User: I want to learn what makes an antibody Fv better against a pectinesterase inhibitor domain-containing protein from rosids. Here are the two sequences.
Target: MATTVLKNATDNLNYIEGLIKQTPDPQQERALADCAELYIPVVKYVLPQAIEALSRGHYGFAKYNIADVGKQADNCEKGFSGSSAKSPLTDRNKLVRNLSDIVVAIINVLVKG
Starting design, heavy then light chain: VH: QVQLVQSGAEVKKPGSSVKVSCKASGGSIIDISISWVRQAPGQGLEWMGWIIVYFDSTNYAQKFQGRVIITADESSNTAYMELNSLKSEDTAVYYCAKRGSPGGGGGSPESPDGFDIWGQGTMVTVSS VL: DIVLTQTPLSLPVSLGDQASISCRSSQSLLDSNGNNYLHWYLQKPGQSPKLLIYKASNRASGVPDRFSGSGSGTDFTLKISRVEAEDLGVYFCSQTFELKNITFGAGTKLELK

Predicted structure:
């Protein structure tokens, strides 16, 4: 499940790259660039470290890092607030958030059980 | 915090090219966006272009389109700016600079947008 | 291109004076999210520029509180409440409203009378 979060975060980052090249709107471009900078550490460090921690049974560290992924997806979406154009990433950010929440919930069950 | 250290001064002849390096330390260059800004002696600042290193995606100011190439190499943690067909008016100090990142010192989801880290500058002299 | 016009181009002062520097933009730098994408830099002799103020009014880390920025839209001001010797140099405003076409003002030299 955590590897599914990584795949979707990576897909979002690639999608953002394409949109940055296409958008003529400076406000959307800025929001997209900010989203890129939020997702890059998620893909490069946060999720790989969380996946490694899960494999070693370090559930607290993994849970903290995966919750942070959901937060960065939300922060990306918030960057479009006040724009006249709607966010092009809403569904993609929601998916990453929802998958992150599912992984956190699974970890909580594992710790209790 | 990221630090940017640039290559040394260069003296070039008109018509030649120069390639200035900008090595990052204290962080990975892949995580940031780098701009190049120049300053002719006694003059103001002039933005040349930028790279989003992770995407290898560049934008150049129209004035430099066709003459400037901005690249980066993750393995050496270094960005580069190459300026071709040099003229005497290209004599300047060339700076690399980092765009401020979202969630930095302020915790904001938005970048402060300003250039918060600058290299020390590289003097390029073009003389006939 | 967004043109930034700084006044004055030279500002002679005595230490302890209040100083005020203006930057006027050829178009509004106010985004629909309420941010003004106007920044202030100080370049001391022989040094790289240093970020002082970002988004019109926010002091960068480590910048003394004697520096303040104000303004919105097209008209912006940098004030120094009590000039110190370390404040001497050239002040530049810069806009990032257009991320693909960043521009700078011509600079204001703050110098001793």
């Amino acid at each position: 499940m955590a590897t599914t979060v990584l795949k979707n975060a990576t897909d979002n980052l690639n999608y953002i790259e394409g949109l940055i090249k296409q958008t003529p709107d400076p406000q959307q471009e800025r929001a997209l660039a900010d989203c890129a900078e939020l997702y890059i550490p998620v893909v490069k460090y946060v999720l790989p470290q969380a996946i490694e921690a899960l494999s070693r049974g370090h559930y607290g560290f993994a849970k903290y890092n995966i919750a942070d992924v959901g937060k960065q997806a939300d922060n990306c979406e918030k960057g479009f607030s006040g724009s006249s154009a709607k966010s092009p990433l809403t569904d993609r950010n929601k998916l990453v958030r929802n998958l992150s929440d599912i992984v956190v919930a699974i970890i909580n069950v594992l710790v209790k059980g | 915090q990221v630090q940017l250290v640039q290559s040394g001064a260069e003296v070039k002849k008109p018509g030649s090219s120069v390639k200035v390096s900008c090595k990052a330390s204290g962080g990975s260059i892949i995580d940031i966006s780098i701009s190049w800004v120049r300053q002719a002696p006694g003059q103001g600042l002039e933005w040349m272009g930028w790279i989003i290193v992770y995407f290898d995606s560049t934008n150049y100011a129209q004035k430099f389109q066709g003459r400037v190439i901005i690249t980066a190499d993750e393995s050496s943690n270094t960005a580069y700016m190459e300026l071709n067909s040099l003229k005497s008016e290209d004599t300047a100090v060339y700076y690399c600079a980092k765009r401020g990142s979202p969630g930095g010192g302020g915790g904001s989801p938005e970048s402060p947008d300003g250039f918060d880290i600058w290299g020390q500058g590289t003097m390029v002299t073009v003389s006939s | 291109d967004i043109v930034l016009t700084q006044t004055p181009l030279s500002l002679p002062v005595s230490l302890g004076d209040q100083a005020s520097i203006s930057c006027r933009s050829s178009q509004s730098l106010l985004d629909s999210n309420g941010n003004n994408y106007l920044h202030w830099y100080l370049q001391k002799p022989g040094q790289s520029p240093k970020l002082l103020i970002y988004k019109a009014s926010n002091r960068a880390s480590g910048v003394p509180d004697r520096f303040s920025g104000s303004g919105s839209g097209t008209d912006f001001t940098l004030k120094i409440s009590r000039v110190e010797a370390e404040d001497l140099g050239v002040y530049f405003c810069s806009q990032t409203f257009e991320l693909k076409n960043i521009t700078f003002g011509a600079g204001t030299k703050l110098e001793l009378k």
How does this design sit on the target?

Model: It sits on a helical surface, with both chains taking part. Every structure and every outcome discussed here is a structure prediction model's view of the interface, not a laboratory result. Binder residues carry H: or L: for heavy or light chain, numbered straight along each chain; the others belong to the target.

In the model, H:Tyr54 and H:Phe55 in CDR-H2 cover a greasy patch around target Leu13, Ile40 and Ala36. H:Asp31 in CDR-H1 hydrogen-bonds to target Tyr45. In CDR-H3, H:Arg99 forms salt bridges with target Asp34 and Glu37, while H:Asp113 pairs with target Arg30. The light chain gathers around that same Arg30, using L:Asp31, L:Tyr37, L:Phe97 and L:Leu99, and L:Lys100 forms a salt bridge with target Glu29.

User: The first candidate carries H:D31Y in CDR-H1 and H:Y54W in CDR-H2. Is this variant predicted to bind the target less well than the parent sequence?

Model: Yes, weaker predicted binding is the outcome, so the parent sequence stays as it is. H:Asp31 hydrogen-bonds to target Tyr45 and rests against it; H:Tyr31 instead lies on target Ile40, Pro41 and Lys44. H:Trp54 keeps the old neighbors Leu13, Ile40 and Lys44 and adds Val43. Exchanging a small acid for a large aromatic ring may cost more than the extra packing returns. The two mutations come together, though, so neither can be blamed alone.

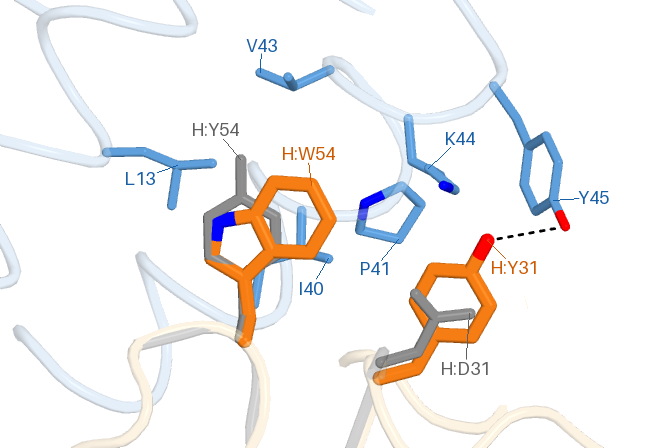
H:D31Y and H:Y54W beside target Leu13, Ile40, Pro41, Val43, Lys44 and Tyr45, with old side chains in gray, new ones in orange and target residues in blue. Each close-up shows one of several predicted models, with close polar atoms joined by dashes; a bond that most other predictions lack is treated as absent in the text.

User: Next is a single mutation in CDR-H3, H:D113T. Claim: this variant and the parent sequence are predicted to bind the target about equally. True or false?

Model: False; the variant is predicted to bind worse, and it is set aside. H:Asp113 forms a salt bridge with target Arg30 but also sits near target Asp34, which has the same negative charge. H:Thr113 has no steady contact with the target. An uncharged side chain gives up the attraction and the repulsion together, so the contacts alone don't say why the balance comes out unfavorable.

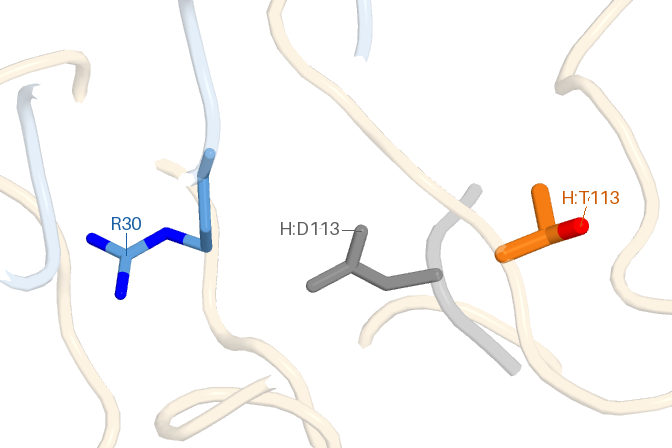
H:D113T beside target Arg30.

User: Now H:R99G, also in CDR-H3. Any predicted binding penalty from it?

Model: Yes, a large one, and the parent sequence is kept. H:Arg99 reaches two acids, target Asp34 and Glu37, with salt bridges to both. Glycine has no side chain, so it can't replace either. The model no longer places this residue reliably, which leaves no new contacts to read. The likely reason is the loss of a positive charge facing two negative ones.

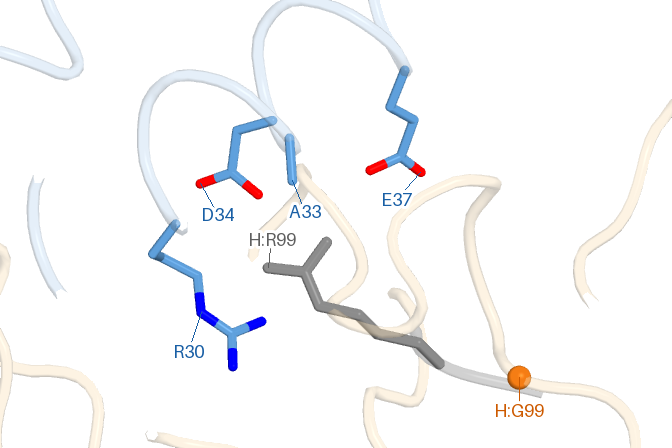
H:R99G beside target Arg30, Ala33, Asp34 and Glu37.

User: A candidate with three mutations follows: H:V53T in CDR-H2, with L:E98H and L:N101E in CDR-L3. How is predicted binding affected?

Model: It isn't, really; the variant is predicted to be about level with the parent sequence, which remains the reference. Positions H:53 and L:101 have no steady target contact before or after. L:Glu98 only grazes target Arg30, whereas L:His98 rests on target Pro26. Elsewhere, L:Ser32 loses its hydrogen bond to target Gln27, while H:Asp31 gains a salt bridge with target Lys44. Mutations at the rim of an interface often matter little, and that would fit here, although opposing effects could also cancel.

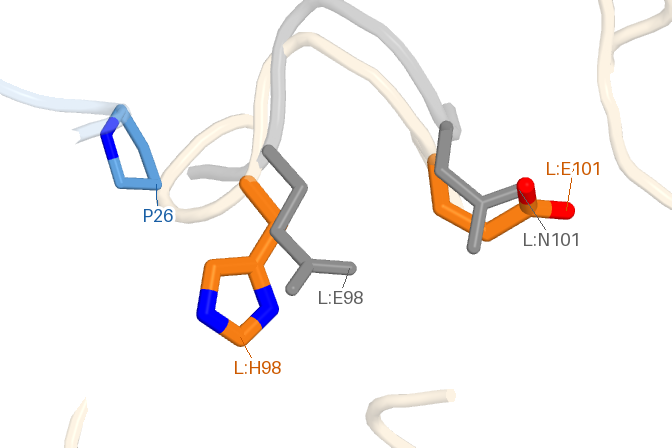
L:E98H and L:N101E beside target Pro26.

User: Two CDR-L1 mutations come next, L:S32A and L:Y37H. Is this variant predicted to bind less well than the parent sequence?

Model: Yes, far less well by the prediction, and nothing carries forward. L:Ser32 hydrogen-bonds to target Gln27, and L:Tyr37 lies against target Arg30. Alanine can't make a side-chain hydrogen bond, and histidine has a smaller ring than tyrosine. Since the model gives neither new residue a dependable position, how the loss divides between them stays open.

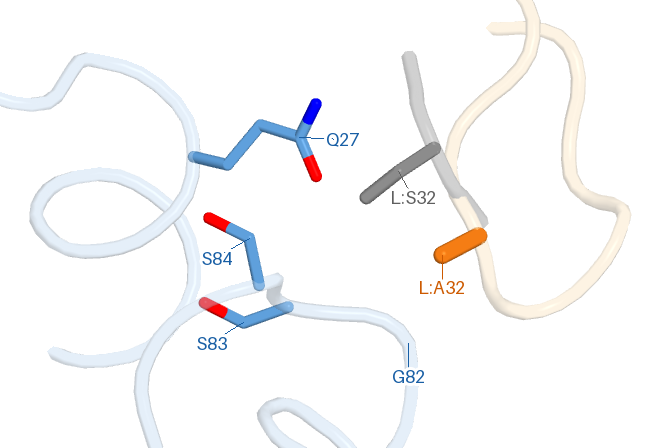
L:S32A beside target Gln27, Gly82, Ser83 and Ser84.

User: The next candidate changes the light chain at three places: L:Y37R in CDR-L1, then L:F97Y and L:L99G in CDR-L3. Claim: it and the parent sequence are predicted to bind about equally. True or false?

Model: False; the variant is predicted to bind far worse, so the parent sequence stands. All three original residues meet target Arg30: L:Tyr37 and L:Leu99 pack on it, and L:Phe97 hydrogen-bonds to it through its backbone. The replacements have no trustworthy placement. One plausible problem is an added arginine close to target Arg30, where like charges repel, but glycine at L:99 also removes a packing side chain. The three effects can't be separated.

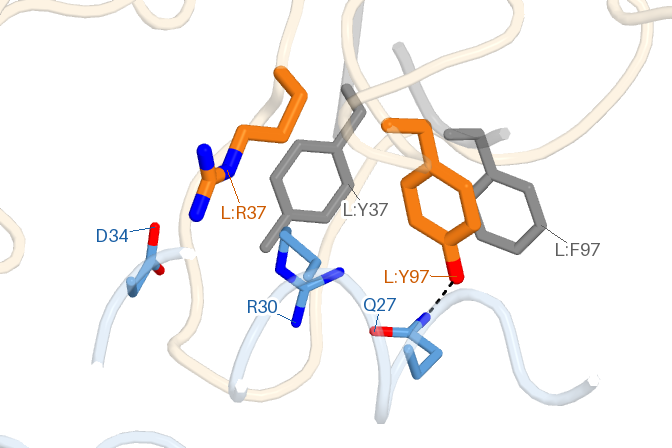
L:F97Y and L:Y37R beside target Gln27, Arg30 and Asp34.

User: Back to the heavy chain, with H:F55I in CDR-H2 and H:E110W in CDR-H3. Any predicted binding penalty?

Model: Yes, a severe one, and neither mutation is kept. H:Phe55 packs on target Leu13, Glu17 and Ala36, while H:Glu110 has only marginal contact with target Asp34 and Gly79. Isoleucine is still greasy but smaller than phenylalanine and has no ring, so it may fill the patch less well. A bulky tryptophan at H:110 could be just as much to blame. Neither new side chain is placed with confidence.

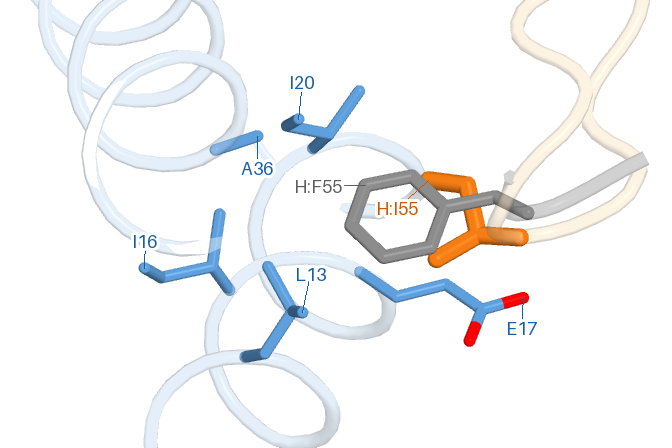
H:F55I, laid onto the earlier design's pose, beside target Leu13, Ile16, Glu17, Ile20 and Ala36.

User: The same CDR-H2 position changes again in H:F55T, this time joined by L:S32G and L:Y37N in CDR-L1. How is predicted binding affected?

Model: Negatively, and by a wide margin; the parent sequence is unchanged. H:Phe55 covers target Leu13, Glu17 and Ala36, L:Ser32 hydrogen-bonds to target Gln27, and L:Tyr37 packs on target Arg30. Each replacement is smaller, and the two aromatic rings are gone, so lost packing is a reasonable suspicion. The model settles on no clear pose for any of the three, and their shares of the loss are unknown.

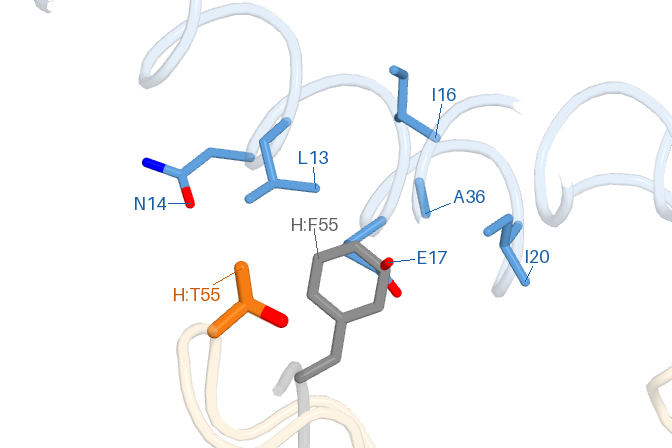
H:F55T beside target Leu13, Asn14, Ile16, Glu17, Ile20 and Ala36.

User: Position H:113 returns with a different replacement, H:D113S. Is this variant predicted to bind less well than the parent sequence?

Model: No, comparable binding is predicted, and the parent sequence stays in place. H:Ser113, like threonine before it, has no steady target contact, and the salt bridge from H:Asp113 to target Arg30 is gone. That salt bridge therefore doesn't look essential. Serine is smaller than threonine, which might matter, but the listed contacts change in the same way for both and don't explain the difference.

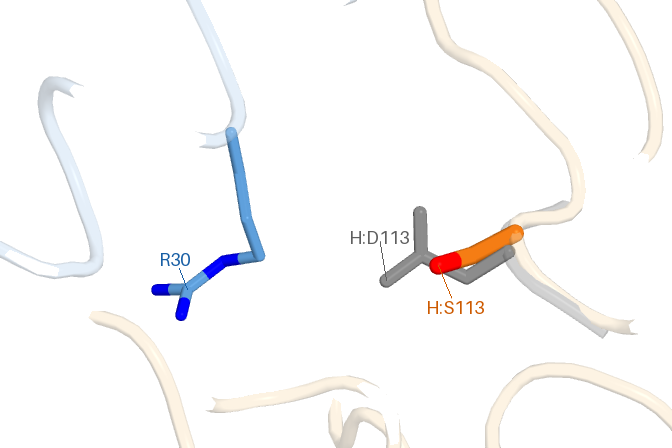
H:D113S beside target Arg30.

User: Two CDR-H1 mutations now, H:I30T and H:S33I. Claim: this variant and the parent sequence are predicted to bind about equally. True or false?

Model: False; the variant is predicted to bind far better, and it becomes the new parent sequence. H:Ile30 packs on target Lys44, whereas H:Thr30 hydrogen-bonds to it. H:Ser33 only brushes target Glu37, whereas H:Ile33 packs on it. Around target Lys44, H:Ser28 adds a hydrogen bond and H:Asp31 a salt bridge, while H:Glu74 lets its own salt bridge go. A polar group facing a charged lysine probably helps, but the pair can't be split into separate contributions.

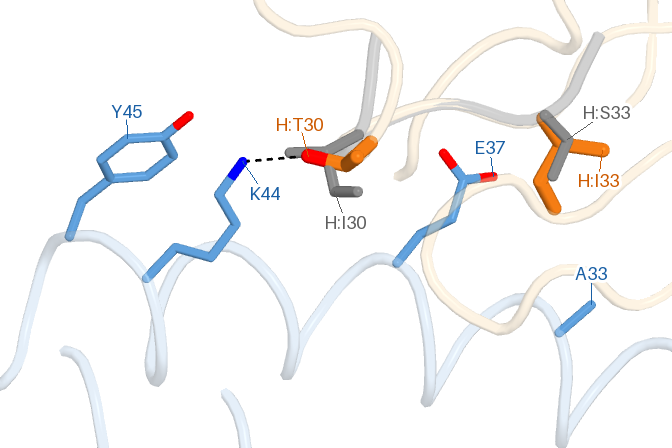
H:I30T and H:S33I beside target Ala33, Glu37, Lys44 and Tyr45.

User: On that background, CDR-H2 takes H:S57T. Any predicted binding penalty?

Model: None; it's a predicted bonus, and the mutation carries forward. H:Ser57 sits at the edge of target Glu17 and Lys21 with little real contact, while H:Thr57 packs on Lys21. The extra methyl group of threonine is the likely source of that packing. One hydrogen bond disappears elsewhere, from L:Lys100 to the backbone of target Thr23, yet the prediction still improves. This mutation stands alone, so the gain belongs to it.

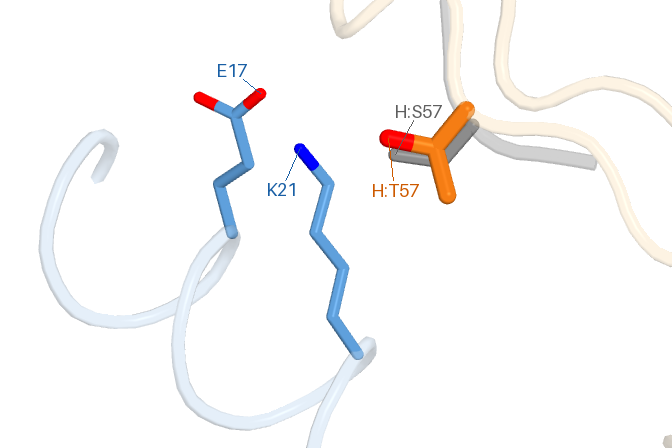
H:S57T beside target Glu17 and Lys21.

User: Now three together: H:G103Y and H:D113N in CDR-H3, and L:E98D in CDR-L3. How is predicted binding affected?

Model: Positively, and all three join the parent sequence. H:Gly103 has no steady target contact; H:Tyr103 packs on target Leu38, Pro41 and Gln72 and hydrogen-bonds to target Asp68. H:Asp113 sits near the like charge of target Asp34, whereas the neutral H:Asn113 hydrogen-bonds to it. L:Asp98 makes no steady contact. Tyrosine can both pack and hydrogen-bond, which suits this mixed surface, but this candidate alone can't show which mutation brings the gain.

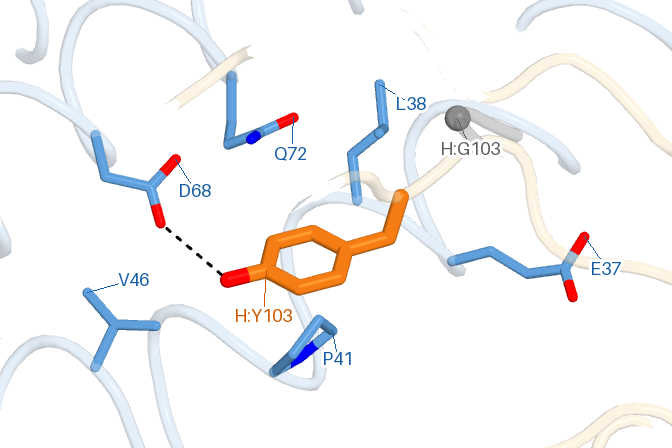
H:G103Y beside target Glu37, Leu38, Pro41, Val46, Asp68 and Gln72.

User: The next candidate takes just one of those back, H:Y103G. Is it predicted to bind less well than the parent sequence?

Model: Yes, the prediction is for weaker binding, so H:Tyr103 stays. Glycine loses the packing on target Leu38, Pro41 and Gln72 and the hydrogen bond to target Asp68. H:Ser101 regains a hydrogen bond to target Glu37 and H:Pro109 packs on target Asn75 again, but that apparently doesn't make up for it. With H:Asn113 and L:Asp98 still present, this test isolates the tyrosine and supports its value.

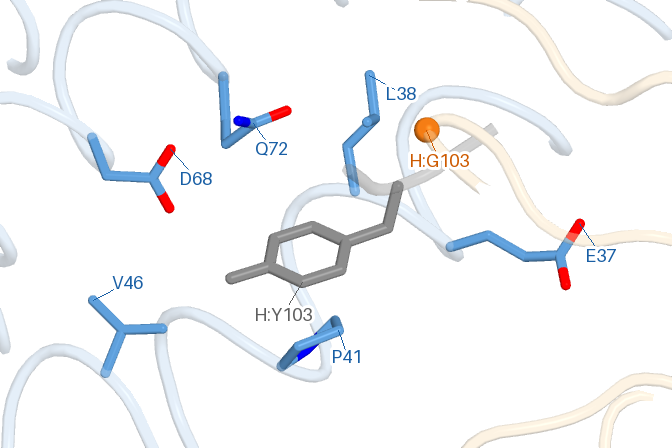
H:Y103G beside target Glu37, Leu38, Pro41, Val46, Asp68 and Gln72.

User: In CDR-H2, consider H:I52T. Claim: this variant and the parent sequence are predicted to bind about equally. True or false?

Model: False; the variant is predicted to bind far worse, and the parent sequence holds. H:Ile52 packs on target Ile20, while H:Thr52 has no steady contact. H:Phe55 also loses its packing on target Ile16, and L:Asp31 its hydrogen bond to target Gln27. A more polar side chain is likely a poor partner for a greasy isoleucine. As a single mutation, it ties the loss to this position.

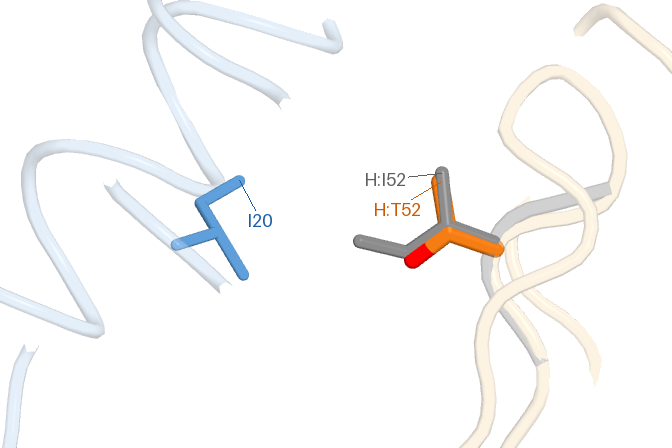
H:I52T beside target Ile20.

User: Another candidate pairs H:T30I in CDR-H1 with H:Y103R in CDR-H3. Any predicted binding penalty?

Model: Yes, a heavy one, and the parent sequence is retained. H:Ile30 packs on target Lys44 instead of hydrogen-bonding to it, and the nearby contacts from H:Ser28 and H:Asp31 to that lysine vanish, though H:Glu74 regains its salt bridge there. H:Arg103 hardly reaches target Gln72, so the tyrosine's packing and its hydrogen bond to target Asp68 are lost. Losing the aromatic ring probably hurts, but the share due to each mutation is unclear.

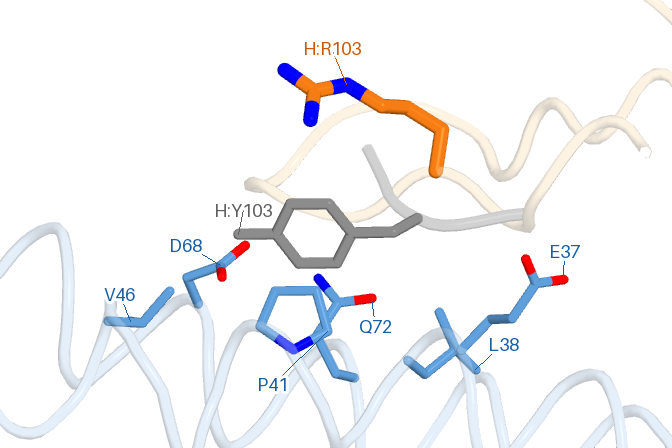
H:Y103R beside target Glu37, Leu38, Pro41, Val46, Asp68 and Gln72.

User: Which design is best overall, and what does it contain?

Model: The best is the candidate that brought in H:G103Y, H:D113N and L:E98D on top of H:I30T, H:S33I and H:S57T. It is predicted to bind far better than the starting design, with a confidently modelled interface.
Final design, heavy then light chain: VH: QVQLVQSGAEVKKPGSSVKVSCKASGGSITDIIISWVRQAPGQGLEWMGWIIVYFDTTNYAQKFQGRVIITADESSNTAYMELNSLKSEDTAVYYCAKRGSPYGGGGSPESPNGFDIWGQGTMVTVSS VL: DIVLTQTPLSLPVSLGDQASISCRSSQSLLDSNGNNYLHWYLQKPGQSPKLLIYKASNRASGVPDRFSGSGSGTDFTLKISRVEAEDLGVYFCSQTFDLKNITFGAGTKLELK

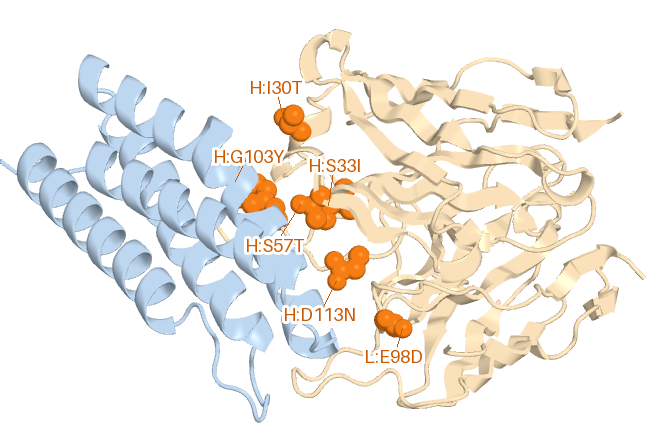
The whole final complex, with the target in pale blue, the binder in pale orange and the side chains that differ from the start as orange spheres.

User: So what does this target want from a binder?

Model: The predictions favor a greasy CDR-H2, a charged and aromatic CDR-H3, and a light chain that closes around target Arg30.

In CDR-H2, the clearest need is isoleucine at H:52 against target Ile20, since threonine alone is predicted to be very costly. Threonine at H:57 is favored over serine for its packing on target Lys21. Phenylalanine at H:55 looks important, as both candidates that replace it are predicted to fall far behind, but other mutations accompany it each time. Tyrosine at H:54 is a sensible default, with tryptophan tested only in a pair.

In CDR-H3, keep arginine at H:99 facing target Asp34 and Glu37, and tyrosine at H:103 over target Leu38, Pro41 and Gln72. Glycine is predicted to be worse at either place. At H:113, the salt bridge to target Arg30 seems dispensable: in the predictions serine matches aspartate, threonine trails, and asparagine appears within an improved trio.

In CDR-H1, polar or acidic residues near target Lys44 are favored, with threonine at H:30 and aspartate at H:31, alongside isoleucine at H:33. That evidence comes only from paired mutations.

On the light chain, tyrosine at L:37 and serine at L:32 are best left alone, because every candidate that changes them is predicted to drop sharply, though never through one mutation by itself. L:98 appears more tolerant. Above all, avoid trimming the side chains that fill the greasy patch or face target Asp34 and Glu37, and be wary of adding positive charge beside target Arg30.